The target was the SelT/selW/selH selenoprotein domain from a Nitrospirota bacterium.

Target sequence: MKIVIKYCRVCNYLPIAARLGLDIKNEFGLDVEYKAAGSGVFDLFCDGELIYSKLGEGDRFPKKGEAVSLLKKEIEKRK

Starting nanobody, numbered sequentially along the chain: QVQLQESGGGLVQAGGSLRLSCAASGTISSFDFMGWYRQAPGKEREFVATIFSEGLTVYADSVKGRFTISRDNAKNTVYLQMNSLKPEDTAVYYCAVNLDEIYSPSEEYYYWGQGTQVTVSS

A model of the two together, with the target as the first chain:
Amino acid sequence: MKIVIKYCRVCNYLPIAARLGLDIKNEFGLDVEYKAAGSGVFDLFCDGELIYSKLGEGDRFPKKGEAVSLLKKEIEKRK
Amino acid sequence: QVQLQESGGGLVQAGGSLRLSCAASGTISSFDFMGWYRQAPGKEREFVATIFSEGLTVYADSVKGRFTISRDNAKNTVYLQMNSLKPEDTAVYYCAVNLDEIYSPSEEYYYWGQGTQVTVSS
């Protein structure tokens, strides 16, 4: 299962991406790949499926625990 | 309230080293992360390094391999060891801490120090 966080590097989103990646590792034991992007991107993918998109949510970052909850539901659907 | 005090800046020759310190005072029973940002004249502030309460460290590509962030929880102090310094590292270095939700990039959720000047001469 491949978890990818795409984040806007020039926006200084790397610490936020790393925080989310650490939360995912702590909850599920899954490693996370970080890919730089631009234009205010902050997107979470599971096996290529978009789980959360900051821009798709009207320019809103996930609340504490929100992205983990969405990913948990996706993982449970696949098994 | 949290107050941050940076120290350790100064003038150094290219190739040299400096160690920055950031001491936190006030009510810090726990933090989500502490880190360093820098701002050169006429440029936007940019991320340098962060250390999370769990111990994970993250570095900007421009400093990876040259800078090392560490912390002393007993002293509520974070350090930035800067080696192999280059003239482009010249900037005011700011310590920052986030005690609230990490997933908000709004600067209103960050506490910032006053800054310490690092000048690297060629």
């Amino acid at each position: 299962m491949k978890i990818v966080i795409k984040y806007c590097r020039v926006c200084n989103y790397l610490p936020i991406a790393a925080r989310l990646g650490l939360d995912i590792k702590n909850e599920f034991g899954l490693d996370v790949e970080y890919k730089a992007a631009g234009s205010g991107v902050f997107d979470l993918f599971c096996d290529g499926e978009l789980i959360y998109s900051k821009l798709g949510e009207g320019d809103r970052f996930p609340k504490k625990g929100e992205a983990v909850s969405l990913l948990k539901k996706e993982i449970e659907k696949r098994k | 309230q949290v107050q941050l005090q940076e120290s350790g800046g100064g003038l150094v020759q290219a190739g040299g080293s400096l160690r920055l310190s950031c001491a936190a005072s006030g009510t810090i029973s726990s933090f989500d992360f502490m880190g360093w940002y820098r701002q050169a004249p006429g440029k936007e502030r940019e991320f340098v390094a962060t250390i999370f309460s769990e111990g994970l460290t993250v570095y900007a590509d421009s400093v990876k391999g040259r800078f090392t962030i560490s912390r002393d929880n007993a002293k509520n102090t974070v350090y930035l060891q800067m080696n192999s310094l280059k003239p482009e590292d010249t900037a005011v270095y700011y310590c920052a801490v986030n005690l609230d939700e990490i997933y908000s990039p709004s600067e209103e959720y960050y506490y910032w120090g006053q800054g310490t000047q690092v000048t690297v001469s060629s």

All structures and binding outcomes here were computed, not measured.

F52H rendered the binder far less potent in the prediction. Phe52, in CDR2, had rested against Ala18 and Arg19 on a target helix, whereas the histidine mutant could not be placed reliably. A smaller, more polar ring probably covered that surface poorly.

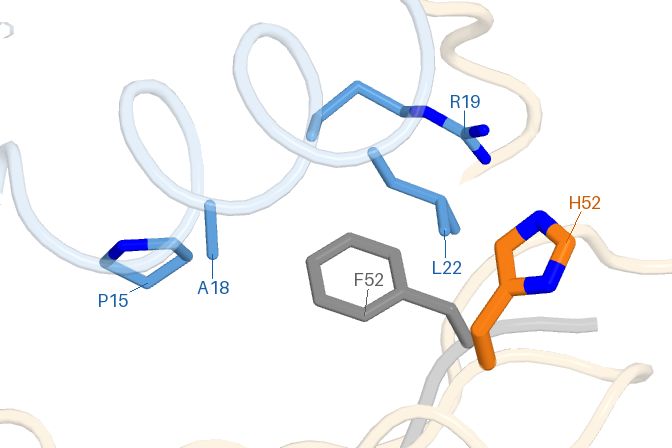
F52H laid onto the earlier pose, with the old side chain gray, the new one orange, and target Pro15, Ala18, Arg19 and Leu22 blue. In every panel, a dashed line is a polar contact in that particular model; only those that persist from model to model count as bonds in the text.

Predicted binding after Y103W remained comparable, so the starting design stayed the current lead. Tyr103, in CDR3, lay against target Ile16, Arg19, Leu20, Pro62 and Lys64 and hydrogen-bonded to Asp23. Tryptophan kept those neighbours and traded the hydrogen bond for packing against Asp23, while binder Phe33 gained contact with target Pro15. The site apparently had room for a larger aromatic.

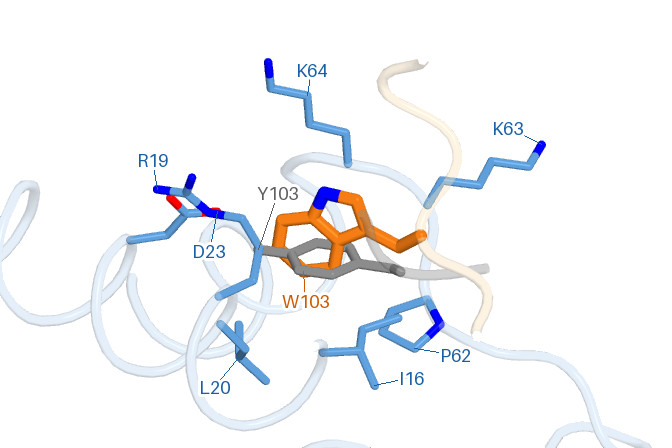
Y103W among target Ile16, Arg19, Leu20, Asp23, Pro62, Lys63 and Lys64.

With T50D, binding was expected to be poorer. Thr50, in CDR2, had only grazed target Pro15, and the mutant gave no dependable complex. A carboxylate beside that nonpolar ring may have been costly to strip of water.

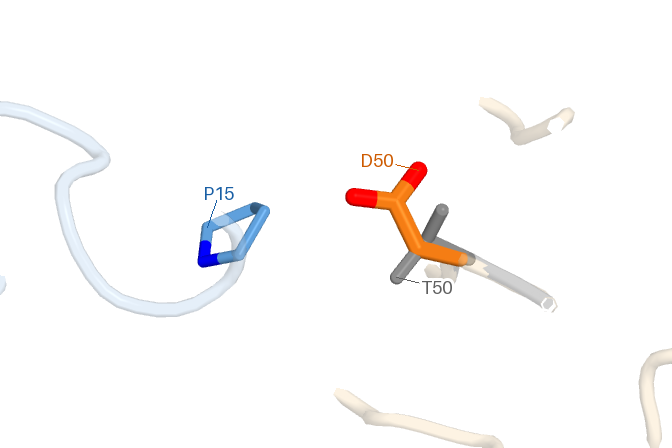
T50D laid onto the earlier pose, beside target Pro15.

E101P was predicted to benefit binding, and this mutant became the current lead. In CDR3, Glu101 had leaned on target Lys64, while proline only brushed Lys64 and Arg19. Binder Glu54 also lost contact with target Leu22. These thinner contacts did not explain the gain, though proline may have stiffened the loop in a useful shape.

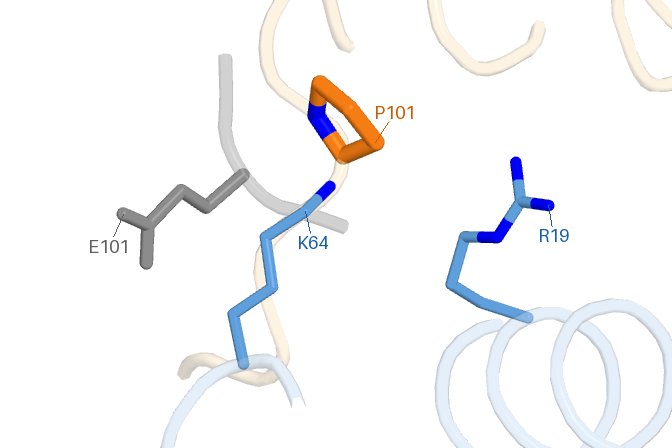
E101P near target Arg19 and Lys64, with the old binder laid onto the new pose.

P105A made the binder more potent in the model and was carried forward with E101P. In the current lead, Pro105 of CDR3 had sat against target Phe61; alanine made only glancing contact with Phe61 and Ile16. The smaller residue may have let the loop settle more comfortably against this hydrophobic patch.

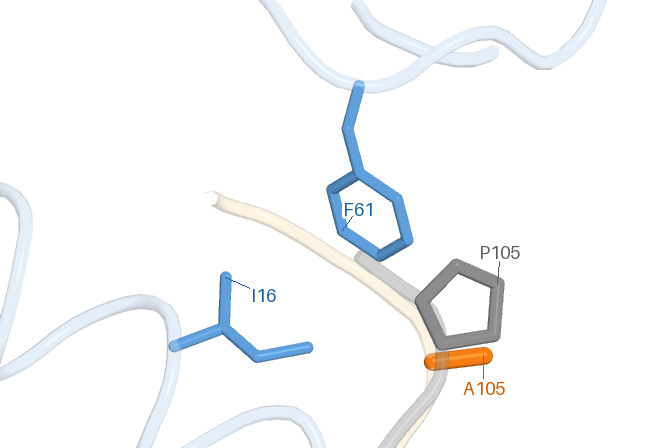
P105A beside target Ile16 and Phe61.

Computed binding improved after T57R, which joined the current lead. Neither threonine nor arginine at this CDR2 position held a persistent contact with the target, so the interface offered no direct explanation.

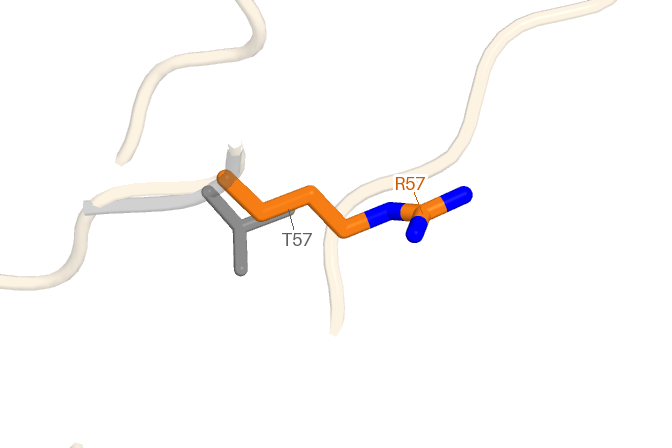
T57R, with no target residue close enough to be drawn.

With Y103F, binding was expected to be far poorer. Binder Tyr103 had been nestled among target Ile16, Arg19, Leu20, Phe61, Pro62 and Lys63, with its hydroxyl bonded to Asp23. Removing just that hydroxyl left no trustworthy pose. Since tryptophan had been tolerated without the bond, the requirement seemed to be an aromatic side chain long enough, and perhaps polar enough, to meet Asp23.

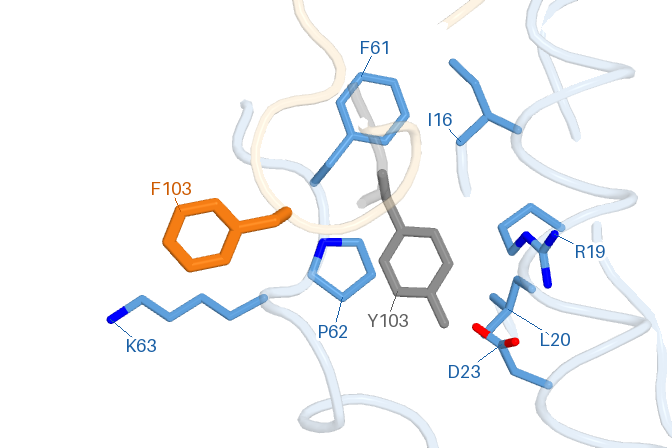
Y103F laid onto the earlier pose, among target Ile16, Arg19, Leu20, Asp23, Phe61, Pro62 and Lys63.

Relative to the current lead, S53D was predicted to be neutral, and it was not kept. Ser53, in CDR2, had skimmed target Arg19. Aspartate formed no lasting contact despite its complementary charge, so placing an acid near that arginine was not enough to make a salt bridge.

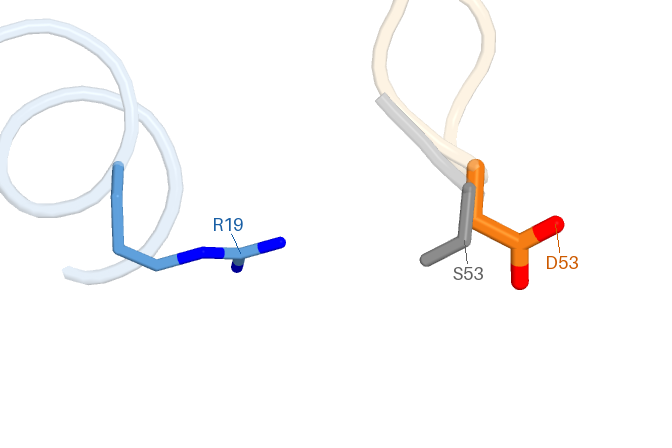
S53D near target Arg19.

F52P left the binder far less potent in the prediction. In the current lead, Phe52 spanned target Pro15, Ala18, Arg19 and Leu22, but the proline mutant found no convincing placement. Proline removed the aromatic cover from this helix face and may also have distorted the CDR2 backbone.

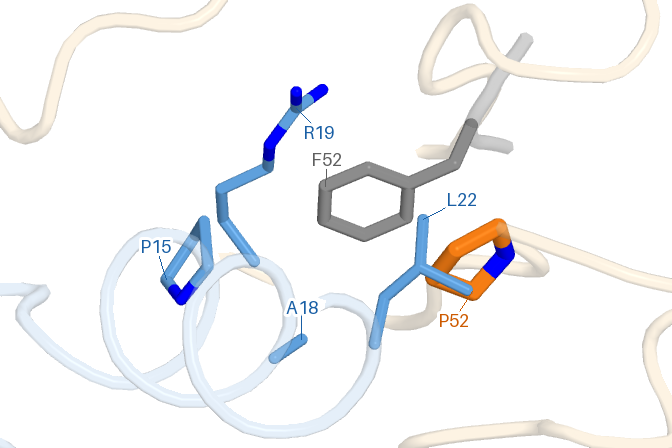
F52P facing target Pro15, Ala18, Arg19 and Leu22.

Modelled binding deteriorated after A105I. In the current lead, Ala105 fitted against target Tyr13 and Phe61. Isoleucine kept Tyr13 but met Ile16 instead of Phe61, and the hydrogen bond from binder Glu107 to target Asn12 disappeared. The branched side chain was probably bulky enough to displace this stretch of CDR3.

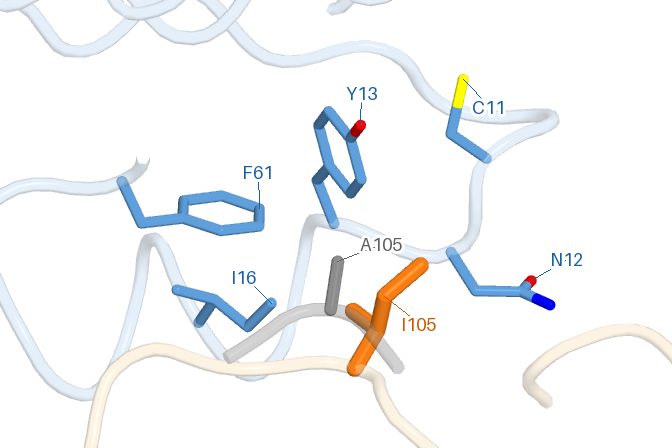
A105I among target Cys11, Asn12, Tyr13, Ile16 and Phe61.

When F52H was made again, now on the current lead, binding was expected to be far poorer. The packing of Phe52 across target Pro15, Ala18, Arg19 and Leu22 gave way to an uncertain pose. The mutations gathered since the start had evidently not made a polar imidazole acceptable here.

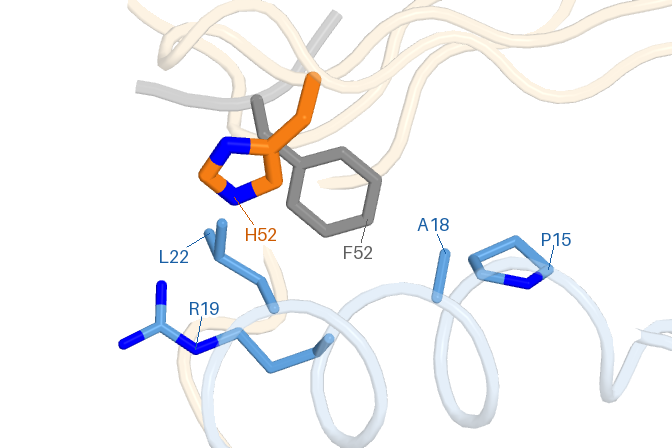
F52H facing target Pro15, Ala18, Arg19 and Leu22.

F52Y was computed to be neutral for binding, and the current lead kept phenylalanine. Tyrosine preserved the packing against target Pro15, Ala18, Arg19 and Leu22 and added a hydrogen bond to the Pro15 backbone, while binder Glu54 regained target Leu22. The shared six-membered ring seemed to do the work, since the extra contacts brought no clear advantage.

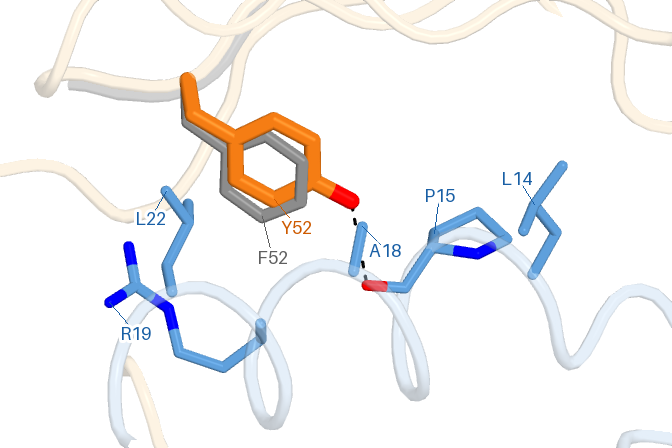
F52Y beside target Leu14, Pro15, Ala18, Arg19 and Leu22.

F52W rendered the binder less potent in the model. Tryptophan held on to target Arg19 and reached Ile16, but gave up Pro15, Ala18 and Leu22. Around it, binder Thr50 picked up target Pro15, binder Leu56 met target Ala18 and Arg19, and binder Tyr103 lost target Phe61. The larger ring appeared to force a rearrangement that the new contacts did not repay.

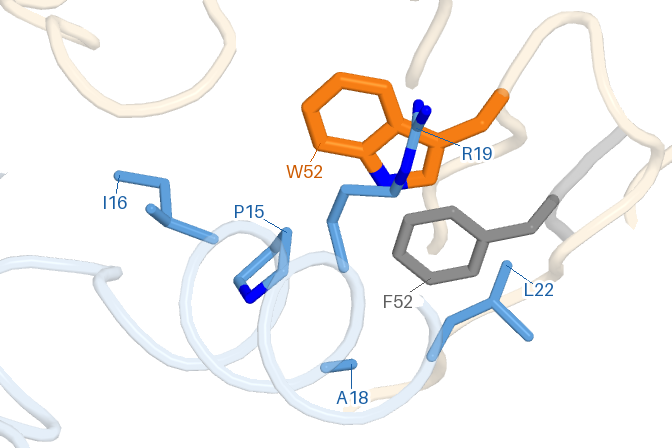
F52W beside target Pro15, Ile16, Ala18, Arg19 and Leu22.

Predicted binding deteriorated sharply after Y110H. Neither residue at this CDR3 position engaged the target steadily, but contacts shifted elsewhere. Binder Phe33, Tyr103 and Glu107 lost their links to target Pro15, Phe61 and Asn12, respectively, while binder Glu54 and Val58 gained target Leu22 and Ala18. Tyr110 may have supported the binding loops from within the nanobody.

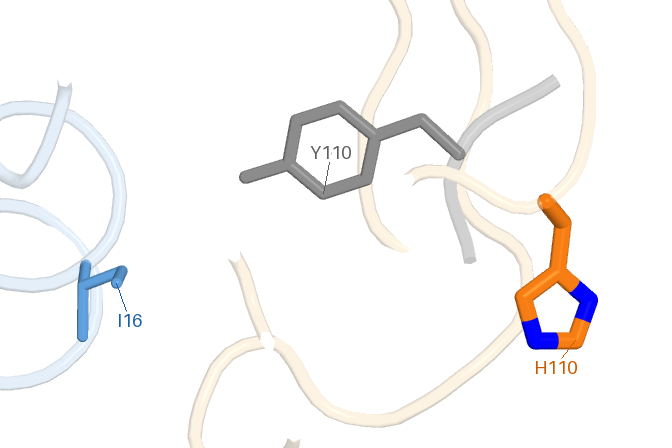
Y110H with target Ile16.

With A105L, binding was expected to be far poorer. Leucine exchanged alanine's contact with target Phe61 for Ile16 while keeping Tyr13. Target Asn12 lost both its hydrogen bond to binder Glu107 and its packing with binder Phe47. Together with the isoleucine result, this suggested that space at position 105 was tight, however hydrophobic the surroundings.

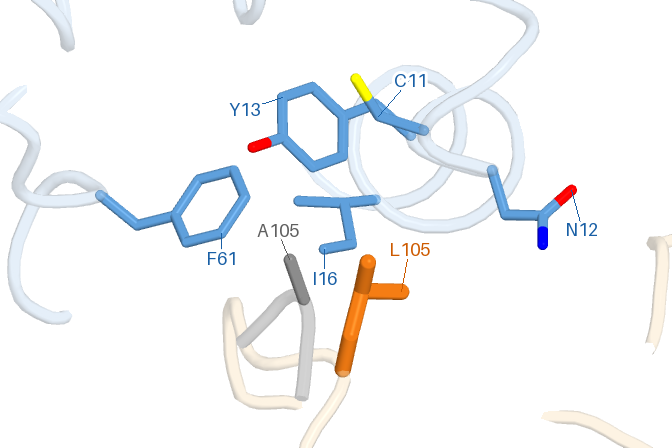
A105L among target Cys11, Asn12, Tyr13, Ile16 and Phe61.

D32G was predicted to be strongly detrimental. Asp32, in CDR1, had formed a salt bridge with target Arg19, which glycine hardly reached. Binder Tyr103 also lost target Phe61, and binder Glu107 lost its bond to target Asn12. The missing charge pair was the likeliest cause, although a more flexible loop could have contributed.

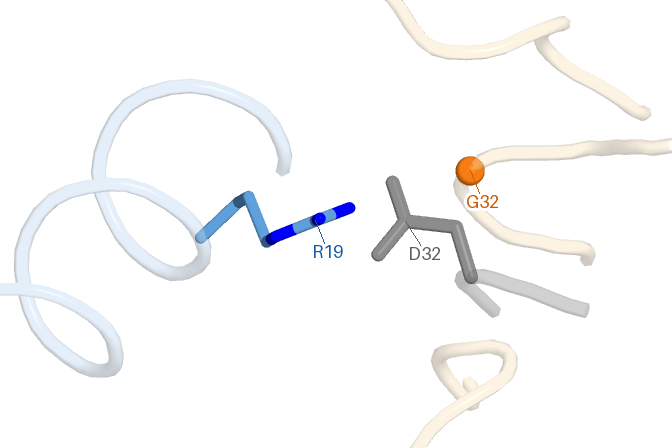
D32G beside target Arg19.

F52I made the binder far less potent in the prediction. Isoleucine retained target Ala18 and Arg19 but not Pro15 or Leu22. Binder Val58 gained target Ala18, while the bond between binder Glu107 and target Asn12 was lost. Hydrophobicity alone seemed insufficient without a flat ring to span the helix face.

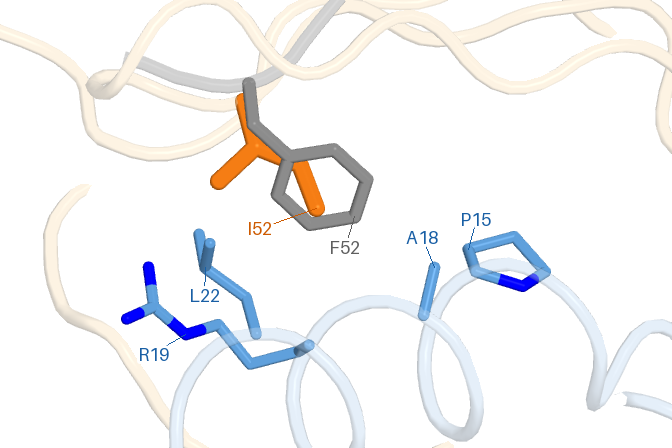
F52I facing target Pro15, Ala18, Arg19 and Leu22.

Computed binding fell steeply after Y103I. Isoleucine made only faint contact with target Ile16, Phe61 and Pro62, and lacked tyrosine's packing with Arg19, Leu20 and Lys63 and its bond to Asp23. Binder Glu54 gained target Leu22, but the short branched side chain at 103 probably left much of the site unfilled.

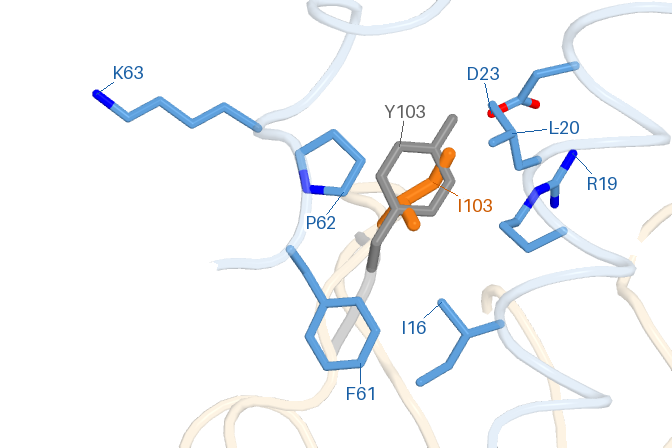
Y103I among target Ile16, Arg19, Leu20, Asp23, Phe61, Pro62 and Lys63.

With S106D, binding was expected to be better, and the mutant became the current lead. Neither serine nor aspartate at this CDR3 position kept a stable contact with the target. The contacts therefore left the gain unexplained, though an effect on loop shape or longer-range electrostatics was possible.

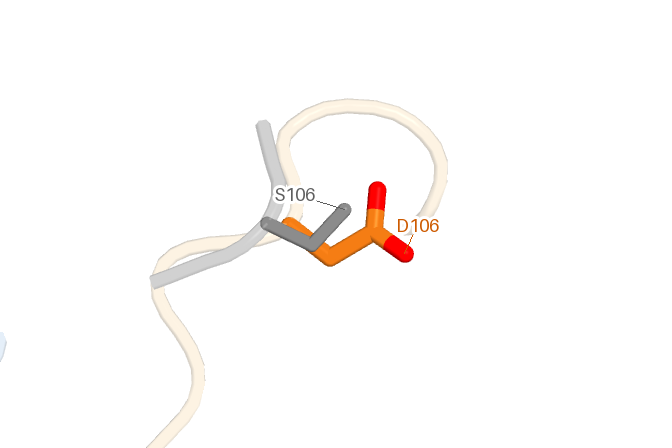
S106D, with no target residue close enough to be drawn.

The best design overall combined T57R, E101P, P105A and S106D. It had a confidently modelled interface and was predicted to bind far better than the starting nanobody.

Final sequence: QVQLQESGGGLVQAGGSLRLSCAASGTISSFDFMGWYRQAPGKEREFVATIFSEGLRVYADSVKGRFTISRDNAKNTVYLQMNSLKPEDTAVYYCAVNLDPIYSADEEYYYWGQGTQVTVSS

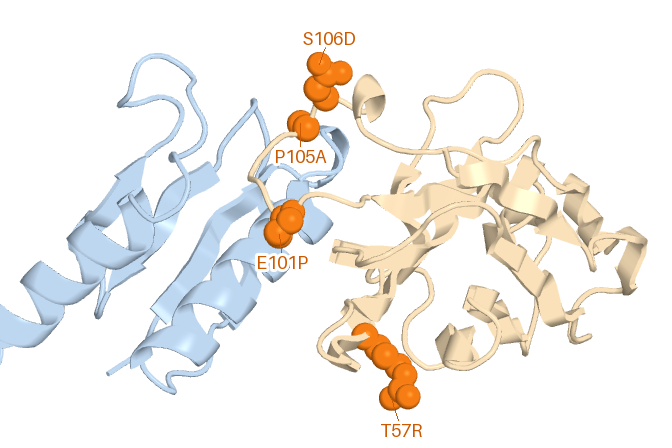
The whole final complex, with the target pale blue, the binder pale orange and the side chains that differ from the start as orange spheres.

The predictions favored a binder that covered the target's helical surface from Pro15 to Asp23 with aromatic rings and met its Arg19 with acids. Binder position 52 did best with phenylalanine or tyrosine. Position 103 called for tyrosine or tryptophan, lying between the target helix and the loop around Pro62 and reaching Asp23. Binder Asp32 and Glu54 both formed salt bridges with target Arg19, though only Asp32 was tested. Framework contacts also persisted untested: the backbones of binder Arg45 and Phe47 bonded to target Asn12, binder Phe47 and Val58 covered target Leu14, and binder Asp61 paired with target Arg9.

Around that core, the predictions favored a small alanine at binder position 105, proline at 101 and retention of Tyr110, along with Arg57 and Asp106 for reasons the contacts did not reveal. They disfavored histidine, proline, isoleucine or tryptophan at 52, phenylalanine or isoleucine at 103, bulky aliphatic side chains at 105, aspartate at 50 and glycine at 32.